Mutating a nanobody against an acyl carrier protein

The target is an acyl carrier protein from an unclassified Kitasatospora.

Target sequence: MSSHVHPDLAEILVTAFQVPTEEVRPTATLEELGLDSLAVIELADILAERLAVQVTEGELAAGSSLAAVSALLGDRTGAR

Starting nanobody, numbered sequentially along the chain: QVQLQESGGGLVQPGGSLRLSCAASGRTFIDYYMSWFRQAPGKEREFVAVALRRGRGTFYADSVQGRFTVSRDDAKNTVYLQMNSLKPEDTAVYYCAIAEHLSSRRSNPYWGQGTQVTVSS

In silico complex, binder last:
């Protein structure tokens, strides 16, 4: 029922991609937030660097919701 | 100071292969994205492929996925593009681009001069 946005994902969107804080909602998609395909690739790389996770292009699509991305991050955090 | 030099372009028949290289000098680029773009006559420059910072991974435009392979050799400050199964629509000037950021709003790439790839019967 309820979902949330991973804190690191939210911070990266606001600081690196200049997404307004009020638009960072679980149901929003990356495309709706204005991220083009190159921005999505860069987001995946920043997430990999900060959280030591690997996320493929197919898993982090422009149509992905922040809740879906957050779920992927939750499943994979804890990598060394 | 920073210089990028592409090489490896040429004329090839459909189905053929070419390998492009882009040698960079003037600084260390381990923390930079190394990308290939292309521009066909009358079209805007478009993304082809990127080798992520520190060799973390690669990404491709849909139109080249499965046919092109990007790689980087950080000891030589060089990015490569292996192009297989070439099609006439791949005809373009290919540019390497090296930048701290990929997103279009923040990107300020160093650009090469370009190398022509022509795929024709």

Every structure and binding effect described here is computed, and none has been measured.

The first candidate carries S103R, in the nanobody's CDR3 loop. Ser103 rests against the target's Ala39 and hydrogen bonds to Glu42 through both side chain and backbone. Does the mutation reduce the predicted hold on the target? No, the hold is about the same. Arginine keeps the backbone bond, reaches the target's Leu38 and forms a salt bridge with Asp36, but the binder's Ser104 loses its own bond to Asp36. Gains and losses may cancel, and the starting design remains the incumbent, the best so far.

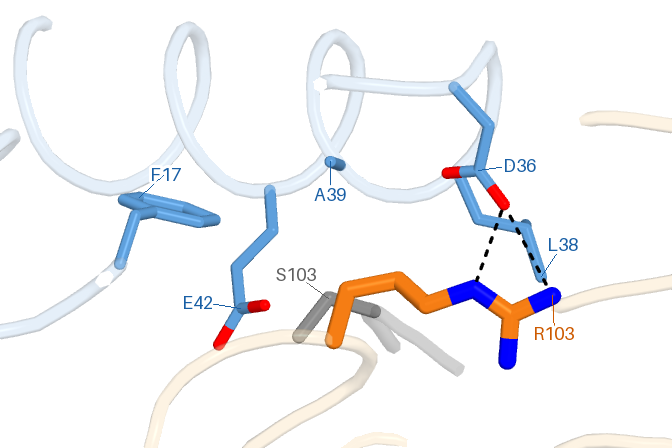
S103R beside the target's Phe17, Asp36, Leu38, Ala39 and Glu42, with the old side chain in gray, the new one in orange and target residues in blue. In every panel, a dashed line is a polar contact in that particular model; a bond that most other predictions lack is treated as absent in the text.

Next door, the binder's Leu102 lies against the target's Leu38, Ile41 and Glu42. Is predicted binding up, down or flat after L102V? Down. Valine preserves a backbone hydrogen bond to Glu42 but no longer reaches Leu38 or Ile41. It is still hydrophobic, so the likely problem is that it is too short for this greasy patch. Leucine stays.

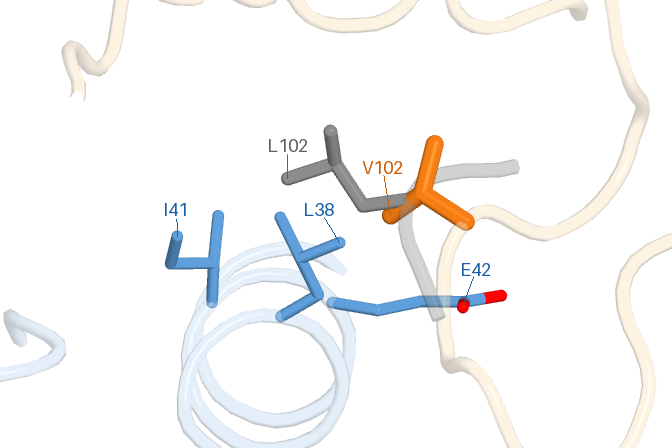
L102V with the target's Leu38, Ile41 and Glu42.

In CDR2, Arg53 forms salt bridges with the target's Asp45 and Glu49. Would you expect R53Y to loosen the modelled hold? Yes, it loosens, and the mutation is dropped. Tyrosine only grazes those acids, and the binder's Arg56 also loses its bridge to Glu49. A neutral ring is probably a poor substitute for a positive charge beside this acidic helix.

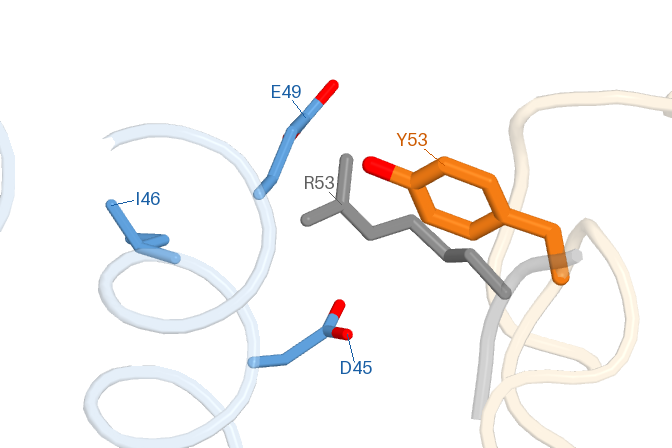
R53Y with the target's Asp45, Ile46 and Glu49.

Glu100, in CDR3, makes only glancing contact with the target's Glu42. If the budget covers only variants predicted to improve binding, does E100D qualify? It doesn't; computed binding is essentially flat. Aspartate is just as peripheral, and although the binder's Ser103 loses a hydrogen bond to Glu42, shortening this acid seems to matter little. The incumbent stands.

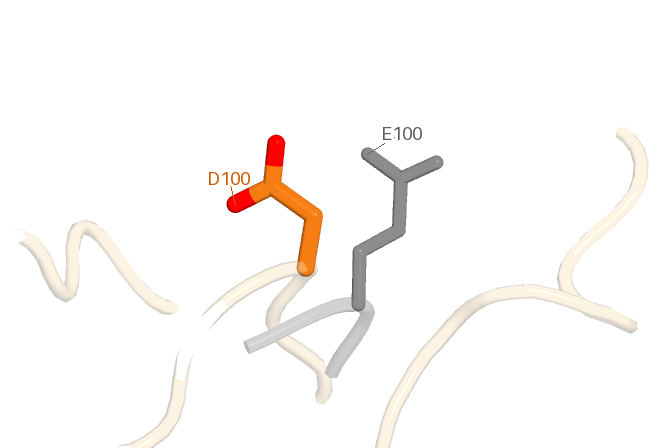
E100D, with no target residue near enough to be drawn.

Tyr33, in CDR1, leans on the target's Glu42 and Asp45 and hydrogen bonds to Asp45. Does Y33K weaken the predicted grip? Yes, greatly, and it is discarded. The model can no longer place the binder reliably, so there are no new contacts to interpret. Lysine might look like a natural partner for these acids, but its charge apparently cannot replace a broad ring tipped with a hydroxyl.

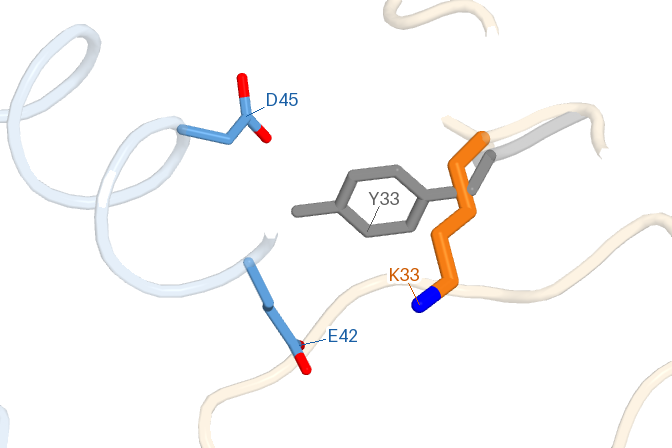
Y33K laid onto the incumbent's pose, with the target's Glu42 and Asp45.

Back in CDR2, Leu52 sits against the target's Asp45. Which way does computed binding go after L52K: up, down or nowhere? Up. Lysine keeps the contact with Asp45 and adds a salt bridge to the target's Glu57. Its hydrocarbon stem can stand in for leucine while its charged tip reaches an acid, which probably explains the gain. This candidate becomes the incumbent.

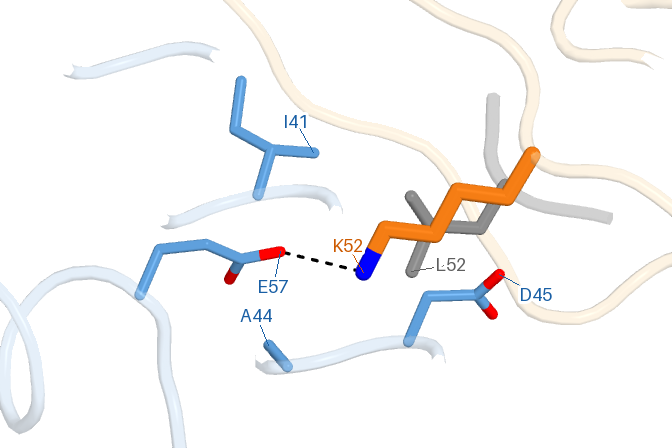
L52K with the target's Ile41, Ala44, Asp45 and Glu57.

With Lys52 in place, the binder's Arg53 still bridges the target's Asp45 and Glu49. Should R53K be expected to loosen the hold? No, the predicted hold is roughly unchanged. Yet lysine merely brushes Asp45, and the binder's Arg56 loses its bridge to Glu49, much as it did with tyrosine here. The difference suggests that a nearby positive charge matters more than the exact pairing. With nothing gained, arginine stays.

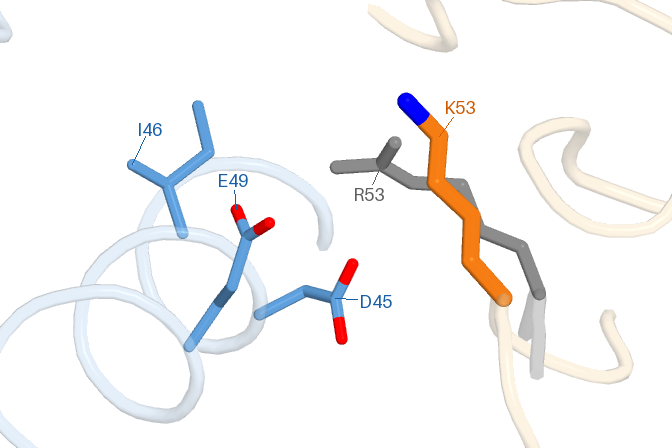
R53K with the target's Asp45, Ile46 and Glu49.

The binder's Leu102 still covers the target's Leu38 and Ile41 and touches Glu42. Does L102E earn a place on a budget reserved for predicted improvements? It doesn't; modelled binding falls sharply. Glutamate retains only the backbone bond to Glu42. The whole pose shifts, the framework's Phe47 comes off Leu38, and the binder's Arg105 finds new partners, including the target's Glu23. An acid is probably doubly unwelcome here, facing both a hydrophobic patch and another acid.

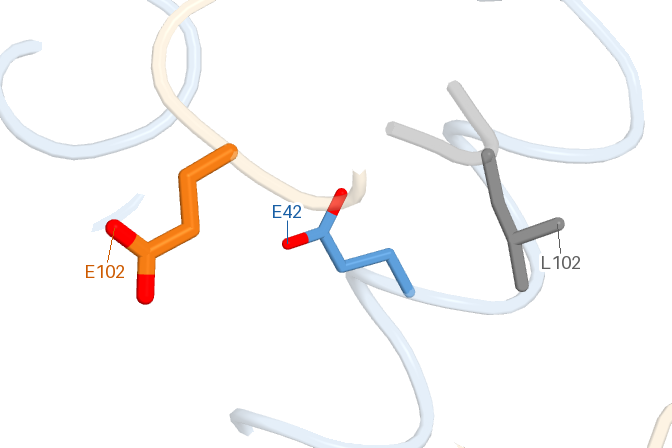
L102E with the target's Glu42, the earlier binder laid onto the new pose.

The next candidate has Y33D, replacing the CDR1 tyrosine that rests on the target's Glu42 and bonds to Asp45. Does this reduce the computed hold? Yes, severely, and no dependable pose emerges. Aspartate gives up the ring and would bring negative charge to an already negative surface, and both changes plausibly hurt. The incumbent keeps its tyrosine.

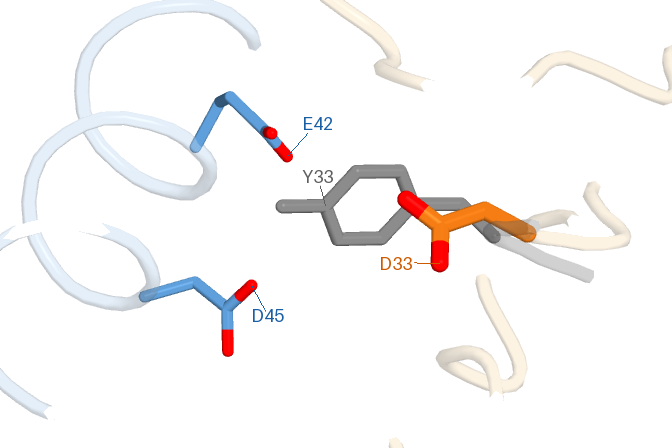
Y33D with the target's Glu42 and Asp45.

In the incumbent, Ser103 touches the target's Phe17 and Ala39, and its backbone bonds to Glu42. Up, down or flat: predicted binding after S103D? Up, so the incumbent now carries both L52K and S103D. Aspartate keeps those contacts, though it sits close to the like charge of the target's Asp36. Along the loop, the binder's Arg105 gains a hydrogen bond to the backbone of Phe17, while Arg106 gains contact with Phe17 and a salt bridge to Glu42. The benefit may come from how the loop settles, since aspartate's own contacts don't explain it.

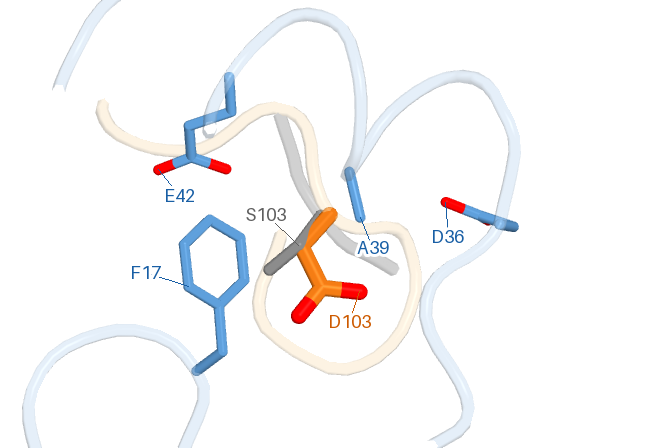
S103D with the target's Phe17, Asp36, Ala39 and Glu42.

The binder's Lys52 lies along the target's Asp45 and pairs with Glu57. Would you expect K52R to loosen the hold? Yes, it is predicted to loosen, so lysine stays. Arginine bridges both Asp45 and Glu57 and touches Ile41, but the binder's Arg53 loses its bridge to Asp45. In the framework, Phe37 comes off the target's Leu38 and Phe47 comes off Ile41. The bulkier tip seems to make its contacts at its neighbors' expense.

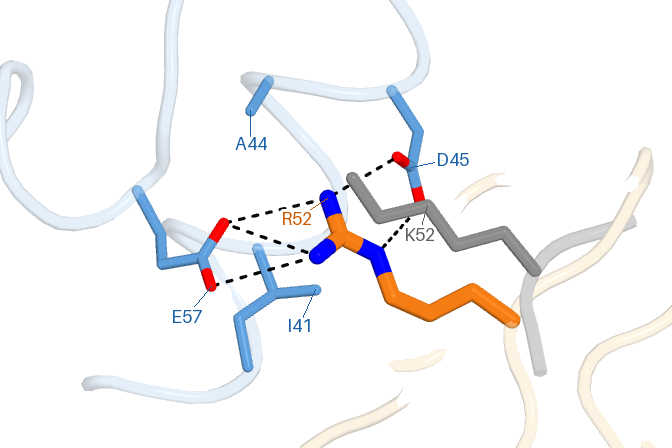
K52R with the target's Ile41, Ala44, Asp45 and Glu57.

Asp103, in CDR3, touches the target's Phe17 and Ala39 and lies near Asp36. If only predicted gains are worth paying for, does D103F qualify? It doesn't; computed binding is about level, and aspartate is retained. Phenylalanine keeps the contacts with Phe17 and Ala39 and the backbone bond to Glu42. It removes the like-charge pairing, but the binder's Arg106 loses its Phe17 contact and Glu42 bridge. These effects may offset each other, and an acid is evidently not essential here.

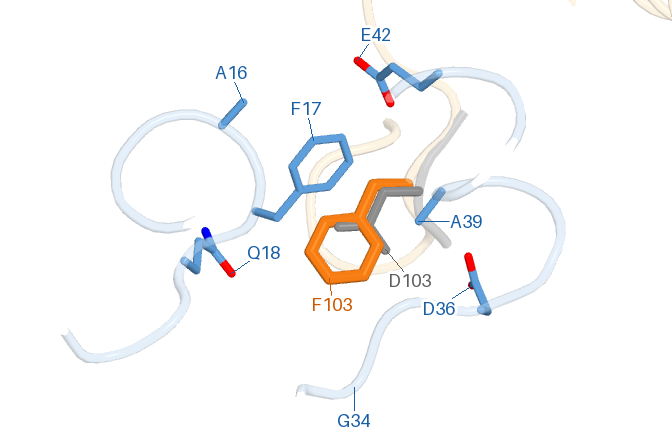
D103F with the target's Ala16, Phe17, Gln18, Gly34, Asp36, Ala39 and Glu42.

Further along CDR3, Arg106 lies across the target's Ala16, Phe17 and Gln18, bonds to the backbone of Ala16 and bridges to Glu42. Does R106L weaken the modelled grip? No, the grip is much the same. Leucine keeps only the contacts with Phe17 and Gln18, which suggests that arginine's polar interactions add little net benefit, perhaps because water competes for them. The incumbent is unchanged.

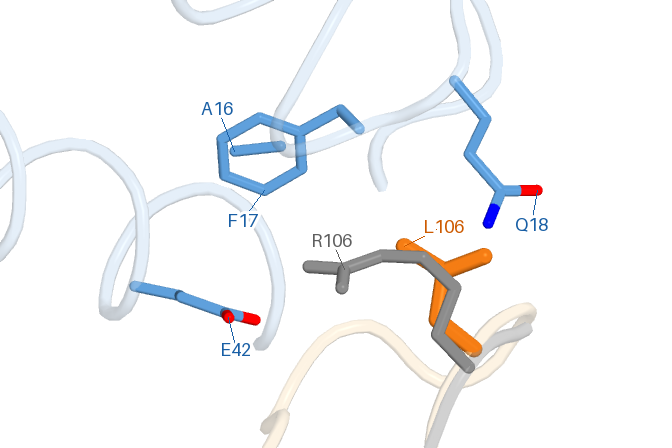
R106L with the target's Ala16, Phe17, Gln18 and Glu42.

Arg56, in CDR2, lies against the target's Asp45 and Glu49 and forms salt bridges with both. Does predicted binding rise, fall or stay put after R56Y? It falls a long way, and arginine is kept. Tyrosine touches Glu49 but cannot form a salt bridge, and the framework's Phe47 loses contact with the target's Ile41. A long, positive side chain spanning these acids appears to be a major anchor.

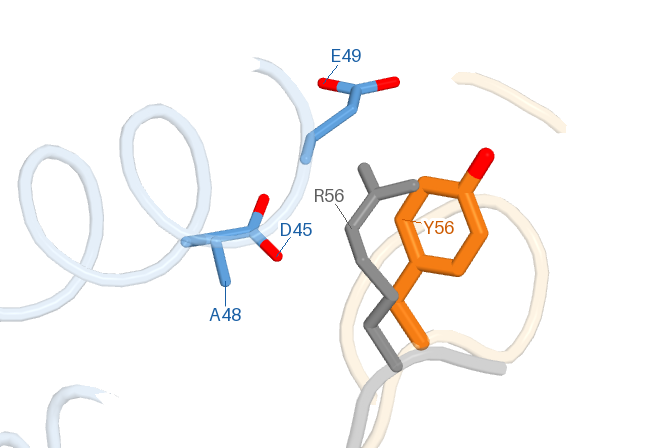
R56Y with the target's Asp45, Ala48 and Glu49.

Another candidate, Y33L, replaces the binder's Tyr33, which still rests on the target's Glu42 and hydrogen bonds to Asp45. Would you expect a looser hold? Yes, the predicted hold is far looser, and the model settles on no trustworthy arrangement. Neutral leucine is rejected just as lysine and aspartate were, so unwanted charge cannot be the whole story. Tyrosine's ring, its hydroxyl or both probably matter, though these mutations cannot separate them.

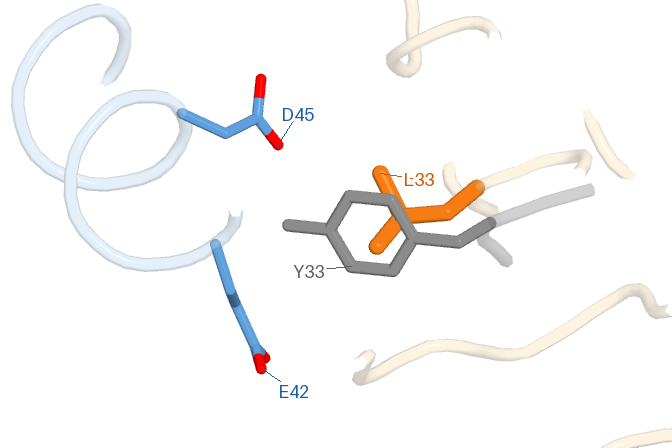
Y33L with the target's Glu42 and Asp45.

In CDR3, Arg105 hydrogen bonds to the backbone of the target's Phe17. Does R105W make the cut if it must improve predicted binding? It doesn't; computed binding goes down. Tryptophan finds no stable contact with the target, the binder's Arg106 slips off Gln18, and its Asp103 now lies near the target's Glu42 instead of Asp36. Losing the hydrogen bond and a positive charge probably both contribute, and the incumbent stays.

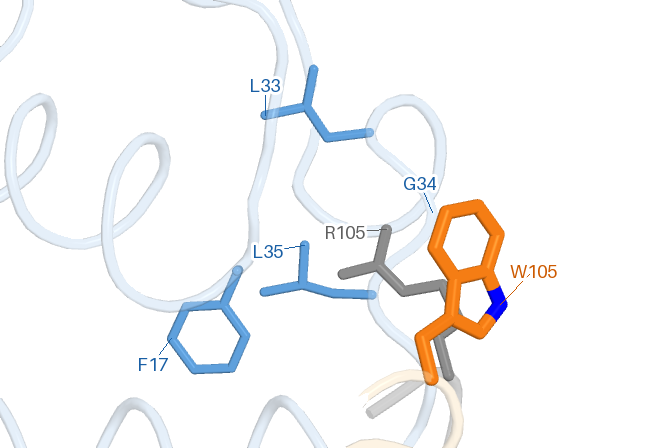
R105W with the target's Phe17, Leu33, Gly34 and Leu35.

The best design overall carries L52K and S103D. It is predicted to bind far better than the starting nanobody, and its interface is modelled with confidence.

Final sequence: QVQLQESGGGLVQPGGSLRLSCAASGRTFIDYYMSWFRQAPGKEREFVAVAKRRGRGTFYADSVQGRFTVSRDDAKNTVYLQMNSLKPEDTAVYYCAIAEHLDSRRSNPYWGQGTQVTVSS

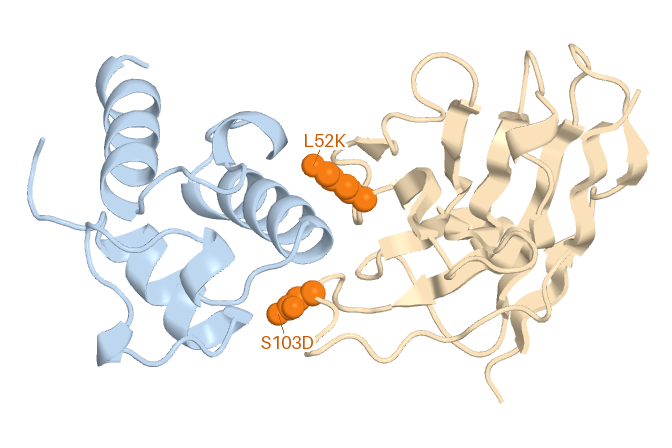
The final complex, with the target in pale blue, the binder in pale orange and the side chains that differ from the start as orange spheres.

The predictions favor a binder that meets the target's acids with well-fitted positive side chains and covers the hydrophobic patch beside them. On the acidic side, that means Arg56 across the target's Asp45 and Glu49, arginine or lysine at binder position 53, and Lys52 reaching the target's Glu57. Tyr33 belongs against the target's Glu42 and Asp45. The patch at the target's Leu38 and Ile41 calls for a hydrophobic side chain with the reach of Leu102, accompanied by the framework's Phe37 and Phe47. Arg105 is worth keeping near the backbone of the target's Phe17.

There is more freedom elsewhere in CDR3. Aspartate and phenylalanine do about equally well at position 103, position 106 accepts leucine, and position 100 accepts either acid. The predictions argue against replacing Tyr33, shortening Leu102 or making it acidic, trading the arginines at 53, 56 or 105 for aromatic rings, and enlarging Lys52 to arginine, whose extra salt bridge comes with lost contacts around it.